Designing a minibinder for a YCII-related protein

The target is a YCII-related domain-containing protein from Dothideomycetes, and the binder is a helical miniprotein of 72 residues. All structures and binding effects described here are model predictions, not experimental findings.

Target sequence: MAPSSAAAERAPLQEWFVICPDFDGVLEKRLKVRPEHLSRLKQDPDDFWLWGGPMLEEPIQEGKSTPPKMKGSAMLVGARTREEVVERLKNDIYVSEGVWDWDKAQIFPFKSTLRKAL

Starting binder: GLTWLERLAIEFFEDVVKETPDKKLKKMAKEAIKKIKGGEFKSFEEIREKMREIARRSKEKEIRILFRVPGQ

Here is the predicted structure of the unmutated complex.
């Protein structure tokens, strides 16, 4: 691809820690919308979604077949500015479908110093 | 029936199968899916270790697709 905004030597990607709480009582809707939410995430730039997942009401019990109760999402994303993070997240299908309560979303500049998979 | 964690693990391995250009990693992921569905892992920790192995090999080969967040 020809030089785009990267050729302009723009500010580097930075990490942003994000908390997106759910509205009360939306677990069934969240699970119904989840396949489309995931599908759209896969179309974002490779370096946008760095990690994430649902915040849980309780730790998962390994033998349980039912989904755990979820309270929202927590994520680490890569973006050059806070405005880029806001633009993508506020337009997520979870916001438009009434899963994430956008008024309660929190975005923090972040710097990972230790990351390890469990 | 599959546990919730097992269903999430299958999603991870399915993403590997779909996204990786590495035939060995693709084969490892397909085998993991079969084993989960067949109840052949002794615990979820064994499944997690297989996920770690694929992630490590992907990093060694600089294959970035495997680190996409699967969402919630």
């Amino acid at each position: 691809m020809a030089p785009s905004s990267a050729a302009a030597e723009r500010a580097p990607l930075q990490e942003w820690f994000v908390i997106c709480p759910d509205f009360d009582g939306v677990l069934e809707k969240r699970l119904k919308v989840r396949p489309e939410h995931l599908s759209r995430l896969k179309q974002d730039p490779d370096d946008f979604w760095l990690w994430g997942g649902p915040m849980l009401e309780e730790p998962i019990q390994e033998g349980k077949s039912t989904p755990p109760k979820m309270k929202g999402s927590a994520m680490l994303v890569g973006a050059r500015t806070r405005e880029e993070v806001v633009e993508r997240l506020k337009n997520d299908i979870y916001v438009s479908e009434g899963v994430w309560d956008w008024d309660k979303a929190q975005i923090f500049p972040f710097k990972s110093t230790l990351r390890k998979a469990l | 029936g599959l546990t919730w964690l097992e269903r999430l693990a299958i999603e991870f391995f399915e993403d590997v199968v779909k996204e990786t250009p590495d035939k060995k990693l693709k084969k490892m992921a397909k085998e993991a899916i079969k084993k989960i569905k067949g109840g052949e892992f002794k615990s979820f920790e064994e499944i997690r270790e297989k996920m770690r192995e694929i992630a490590r090999r992907s990093k060694e080969k600089e294959i970035r697709i495997l680190f996409r967040v699967p969402g919630q």

In helix 1 of the starting binder, Trp4, Leu5 and Arg7 meet the target loop spanning Ile60 to Pro68, while Glu11 and Asp15 form salt bridges with target Arg34 and Lys42. In helix 3, Arg48 and Arg52 reach target Leu118. In helix 4, Arg64 pairs with target Asp46, Arg68 lies against target Lys42, and Val69 rests on target Gly52.

Each candidate is built from the reference, the best design so far, and compared with it. Residues belong to the binder unless marked as the target's.

1. What does Trp4→Tyr/Arg7→Gln do in helix 1? Result: The pair is predicted to be neutral, and the reference stays. Tyr4 keeps tryptophan's packing on target Pro67 and Pro68 and its backbone hydrogen bond with target Lys64. Gln7, like arginine, bonds to the backbone of target Ser65. Similar chemistry appears to do similar work.

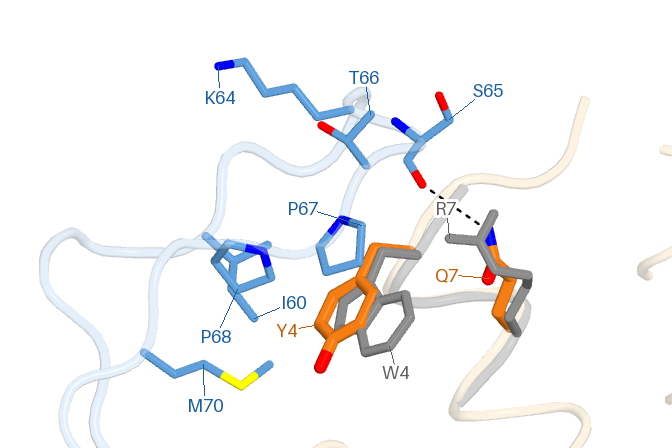
Trp4→Tyr/Arg7→Gln near target Lys64, Ser65, Pro67 and Pro68, with old side chains gray, new ones orange and target residues blue. The close-ups each come from a single predicted structure, whose polar contacts are dashed; only those that persist from model to model count as bonds in the text.

2. How does Leu8→Glu/Arg48→Phe fare, in helices 1 and 3? Result: The calculation rates it about level with the reference, which is kept. Leu8 only grazed target Arg34, whereas Glu8 forms a salt bridge with it. Phe48 gives up arginine's packing on target Leu118, so gain and loss may cancel.

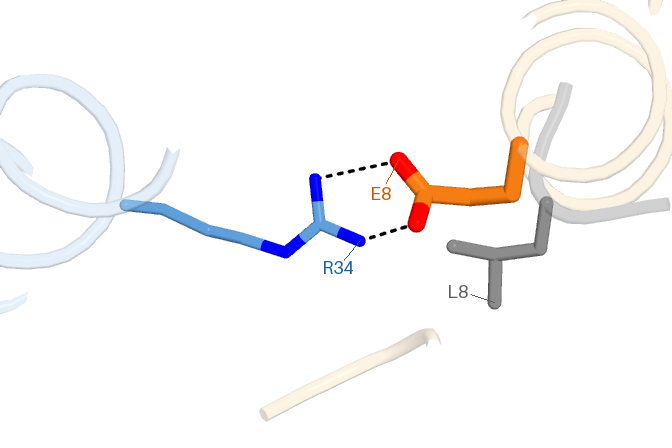
Leu8→Glu beside target Arg34.

3. What follows from Pro70→Tyr/Gln72→Ile in the C-terminal tail? Result: This is a better predicted binder and becomes the reference. Both old residues touched the target only lightly. Tyr70 now packs on target Arg34 and Leu38, and Ile72 on the target strand at Gly53 and Pro54. Larger or more nonpolar side chains plausibly fill this surface better, though their shares cannot be separated.

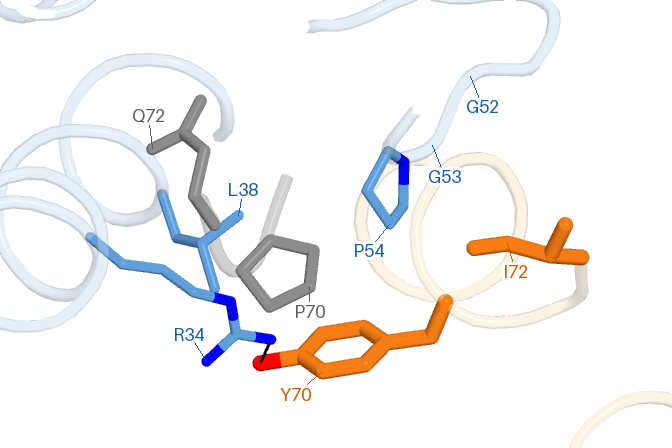
Pro70→Tyr/Gln72→Ile near target Arg34, Leu38, Gly53 and Pro54, with the old binder laid onto the new pose.

4. How does the interface respond to Arg7→Leu/Arg68→Met? Result: The calculation strongly disfavors it. In the current reference, Arg68 forms a salt bridge with target Asp46, hydrogen-bonds to the backbone of target Asp46, Trp49 and Gly52, and packs on target Leu50. Met68 retains only the packing, and Leu7 loses the bond to target Ser65. Neither nonpolar side chain can donate arginine's hydrogen bonds, a likely reason for the drop.

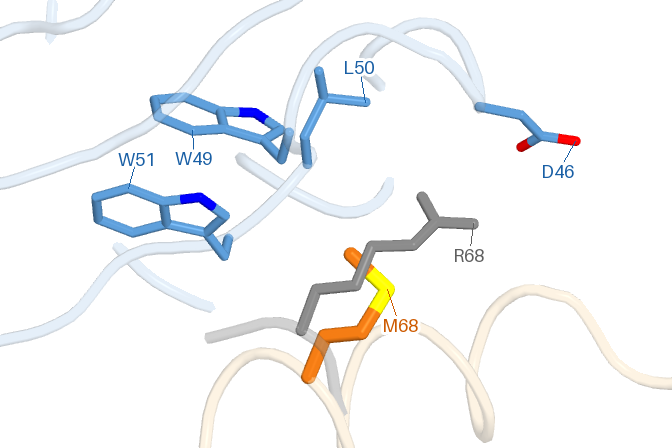
Arg68→Met beside target Asp46, Trp49 and Leu50.

5. What about Lys61→Arg/Arg64→Ser in helix 4? Result: It is a far poorer predicted binder. Arg61 gains a salt bridge with target Asp46 but loses lysine's hydrogen bonds to the backbone of target Gln43 and Asp44. Short, uncharged Ser64 loses its predecessor's bridge to that same aspartate. Moving the bridge to another position does not seem to compensate.

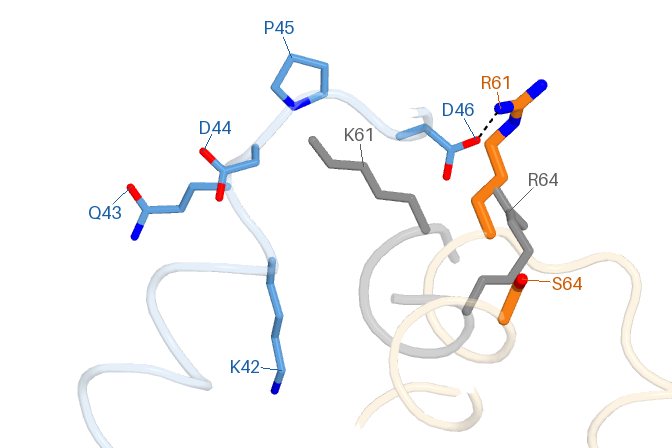
Lys61→Arg/Arg64→Ser near target Gln43, Asp44 and Asp46.

6. What happens with two tyrosines, Glu19→Tyr/Arg68→Tyr? Result: The pair is predicted to be highly damaging. In helix 1, Tyr19 trades a salt bridge with target Lys42 for packing. Tyr68 merely brushes target Gly52, and arginine's polar network is gone.

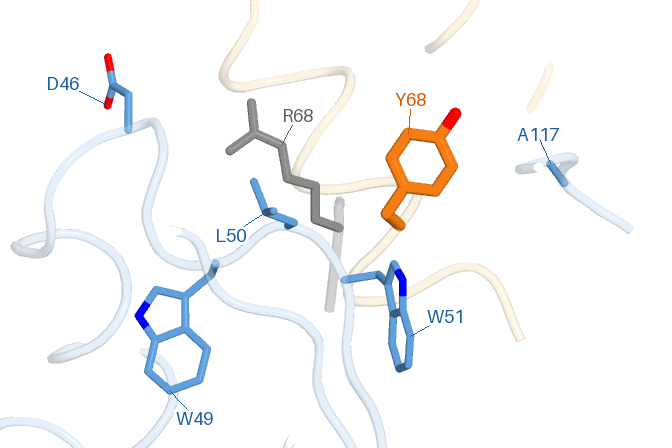
Arg68→Tyr near target Asp46, Trp49, Leu50 and Trp51.

7. And with Arg7→Gln/Arg68→Tyr? Result: This candidate is far inferior by the score. Tyr68 packs on target Leu50 and Trp51 but makes none of arginine's polar bonds, while Gln7 hardly reaches target Ser65. Since Gln7 was tolerated in candidate 1, suspicion falls mainly on position 68.

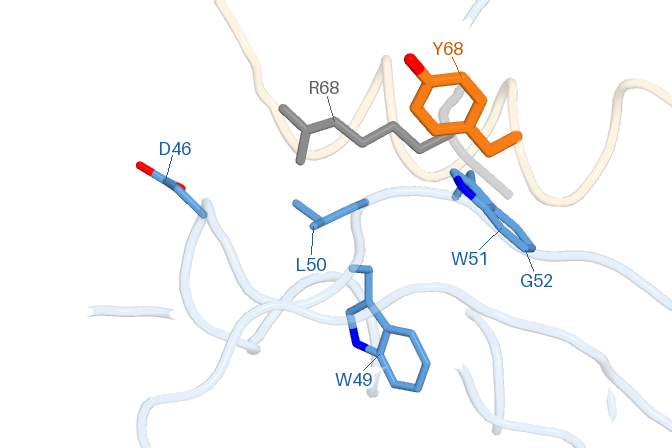
Arg68→Tyr beside target Asp46, Leu50, Trp51 and Gly52.

8. Where does Arg7→Asn/Ile65→Lys lead? Result: The predicted effect is strongly deleterious. The shorter Asn7 loses hold of target Ser65. In helix 4, Ile65 packed on target Leu41, Lys42 and Trp49; Lys65 bonds to the backbone of target Lys42 and Asp44 but leaves the leucine and tryptophan. New hydrogen bonds may be poor payment for that hydrophobic contact.

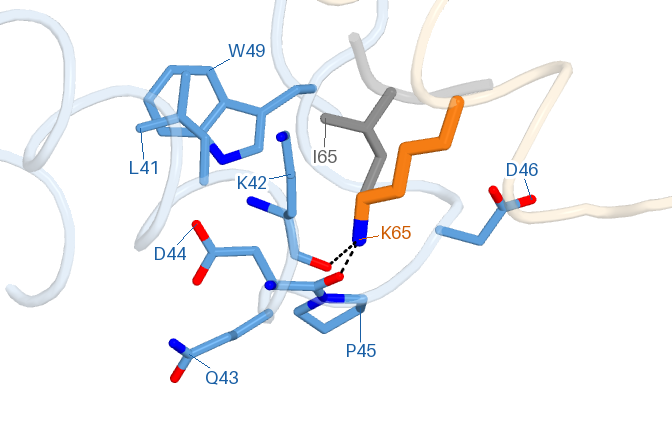
Ile65→Lys among target Leu41, Lys42, Asp44 and Trp49.

9. How does Lys61→Tyr/Arg68→Val compare? Result: It is a poorer predicted binder. Tyr61 makes no lasting contact, and Val68 only skims target Arg34 and Leu38. The binder shifts, bringing Phe67 onto target Leu41, Trp49 and Gly52, perhaps because two charged anchors around target Asp46 are missing.

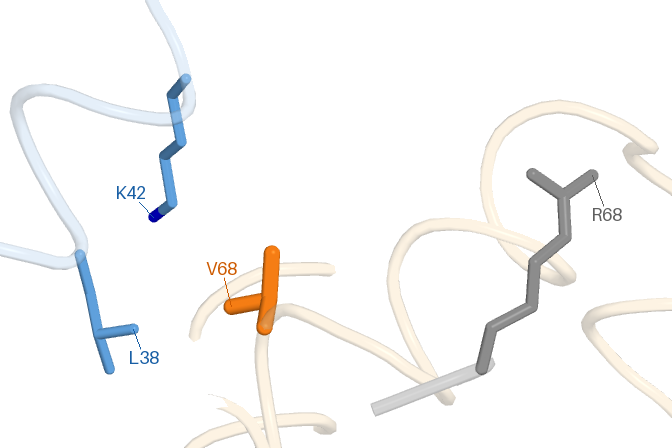
Arg68→Val near target Leu38 and Lys42, with the old binder laid onto the new pose.

10. What comes of reversing two charges with Glu19→Arg/Glu45→Arg? Result: The pair is predicted to be advantageous and is carried into the reference. The contacts do not explain this well. Arg19 replaces a salt bridge to target Lys42 with a like charge nearby, and Arg45, in helix 3, touches target Leu118 as lightly as glutamate did. Arg48 does regain packing on that leucine.

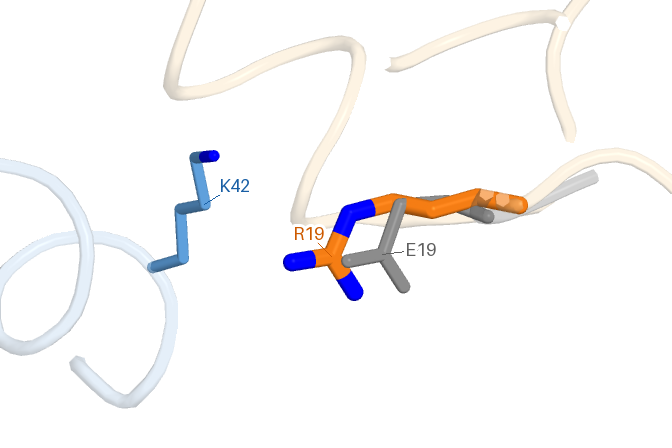
Glu19→Arg beside target Lys42.

11. What is the effect of Leu5→Met/Ile72→Arg, at opposite ends of the binder? Result: The calculation heavily disfavors it and finds no reliable binding arrangement. In the reference, Leu5 packs on target Ile60 and Glu62, and Ile72 on target Gly52, Gly53, Ser73 and Met75. A long, charged arginine may fit that strand surface badly, but the new contacts are unknown.

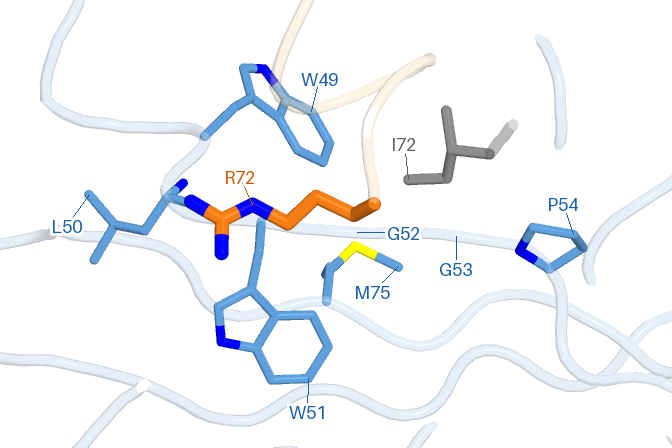
Ile72→Arg near target Gly52, Gly53 and Met75, with the variant laid onto the earlier design's pose.

12. How does helix 4 take Lys61→Tyr/Arg68→Leu? Result: Predicted binding is much poorer. Tyr61 packs on target Lys42 and Asp46, and Leu68 on target Trp49, Leu50 and Trp51. The hydrogen bonds of both old residues disappear, as does Arg68's salt bridge, suggesting that packing alone is not enough here.

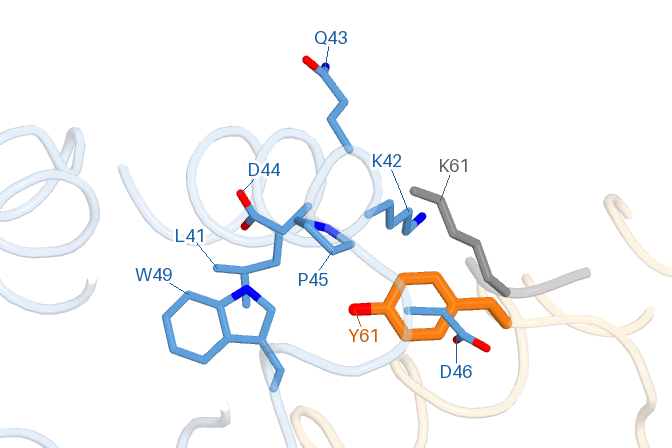
Lys61→Tyr near target Lys42, Gln43, Asp44 and Asp46.

13. What does Arg19→Leu/Ile65→Val bring? Result: It is far inferior by the score. Leu19 removes the like charge near target Lys42 but scarcely touches it. The smaller Val65 packs on target Leu41 and Trp49, losing isoleucine's contacts with target Lys42 and Asp46. Asp15 also loses its salt bridge, so a looser hold on that lysine may contribute.

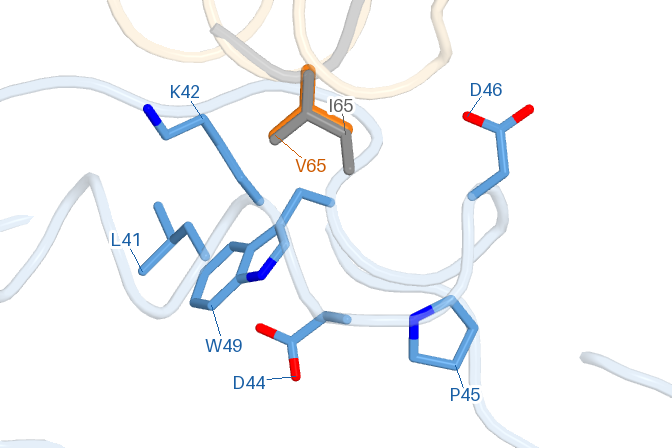
Ile65→Val among target Leu41, Lys42, Asp46 and Trp49.

14. What about Glu62→Pro/Tyr70→Trp, in helix 4 and the tail? Result: The pair is predicted to be tolerated, without displacing the reference. Pro62 packs on target Lys42 as glutamate did. Position 70 now bonds to target Arg34 through its backbone, which tryptophan does as readily as tyrosine.

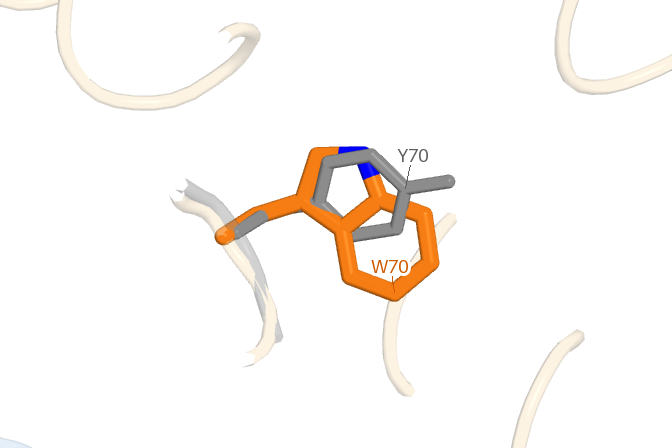
Tyr70→Trp, with no target residue close enough to be drawn.

15. How do the aromatic substitutions Trp4→Tyr/Leu66→Trp perform? Result: Predicted binding is essentially unchanged, and the reference stands. Tyr4 keeps the target's Thr66, Pro67 and Pro68 but drops its Ile60 and Met70. In helix 4, Trp66 packs on target Lys42 as leucine did, so its bulk finds no new partner.

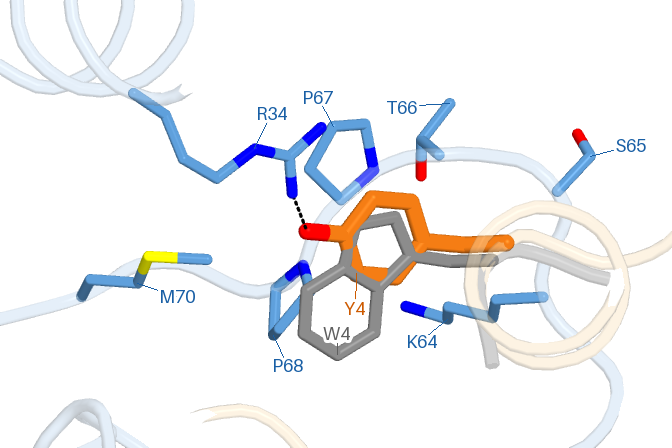
Trp4→Tyr beside target Thr66, Pro67, Pro68 and Met70.

16. And Leu8→Tyr/Leu66→Tyr? Result: The calculation disfavors this candidate. Tyr8 turns a glancing touch on target Arg34 into packing and a hydrogen bond, while Tyr66 adds target Leu38 to its contact with target Lys42. Elsewhere, Trp4 leaves target Ile60 and Arg48 stops packing on target Leu118. The contacts give no clear reason for the decline.

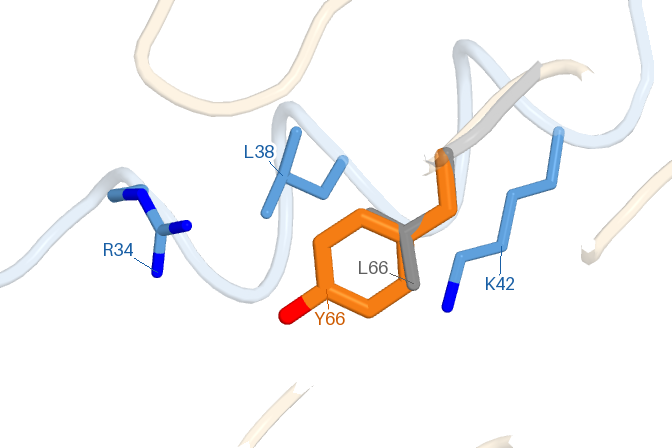
Leu66→Tyr near target Arg34, Leu38 and Lys42.

17. What results from Phe44→Arg/Leu66→His, in helices 3 and 4? Result: The pair is predicted to be beneficial and enters the reference. Phe44 was only faintly in contact with target Glu62, whereas Arg44 forms a salt bridge with it. His66 packs on target Leu38 and Lys42 and hydrogen-bonds to the lysine, a bond that leucine, tryptophan and tyrosine did not make. Either new polar contact could account for the gain.

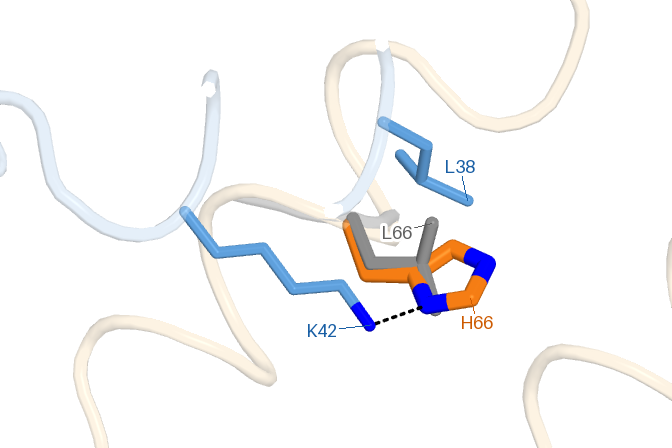
Leu66→His beside target Leu38 and Lys42.

18. What does Lys27→Arg/Lys50→Glu do in helices 2 and 3? Result: The predicted effect is neutral, so the reference is retained. Neither position contacts the target consistently before or after, which probably explains why even a charge reversal matters little.

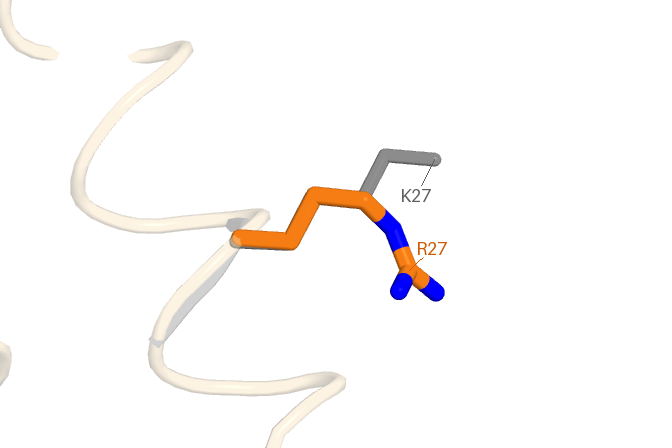
Lys27→Arg, with no target residue near enough to be drawn.

The best design overall is candidate 17, a far better predicted binder than the start, with a confidently modelled interface. It carries Glu19→Arg/Phe44→Arg/Glu45→Arg/Leu66→His/Pro70→Tyr/Gln72→Ile.

Final binder: GLTWLERLAIEFFEDVVKRTPDKKLKKMAKEAIKKIKGGEFKSRREIREKMREIARRSKEKEIRIHFRVYGI

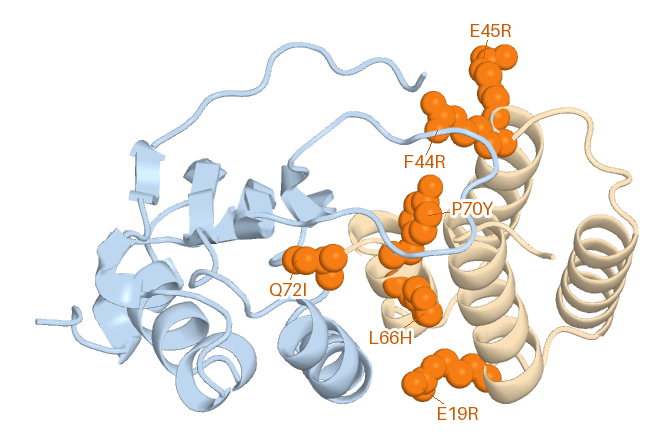
The final complex, with the target pale blue, the binder pale orange and side chains that differ from the start as orange spheres.

What does this target want? Because substitutions came in pairs, the lessons for single positions are inferences. The predictions favor positively charged hydrogen-bond donors around target Asp46: Lys61, Arg64 and especially Arg68, whose replacement always accompanied a poorer outcome. They favor isoleucine at 65 against target Leu41, Lys42 and Trp49, and a nonpolar residue at 72 on the target strand, together with an aromatic ring at 70.

Along helix 1, the favored design keeps an aromatic residue at 4 on the target's prolines, a long donor at 7 for target Ser65, and acidic residues at 11 and 15 for target Arg34 and Lys42. It adds Arg44 opposite target Glu62, His66 at target Lys42, and, for unclear reasons, arginines at 19 and 45. The predictions argue against trading the polar bonds of helix 4 for packing alone, shrinking or charging position 65, and placing arginine at 72.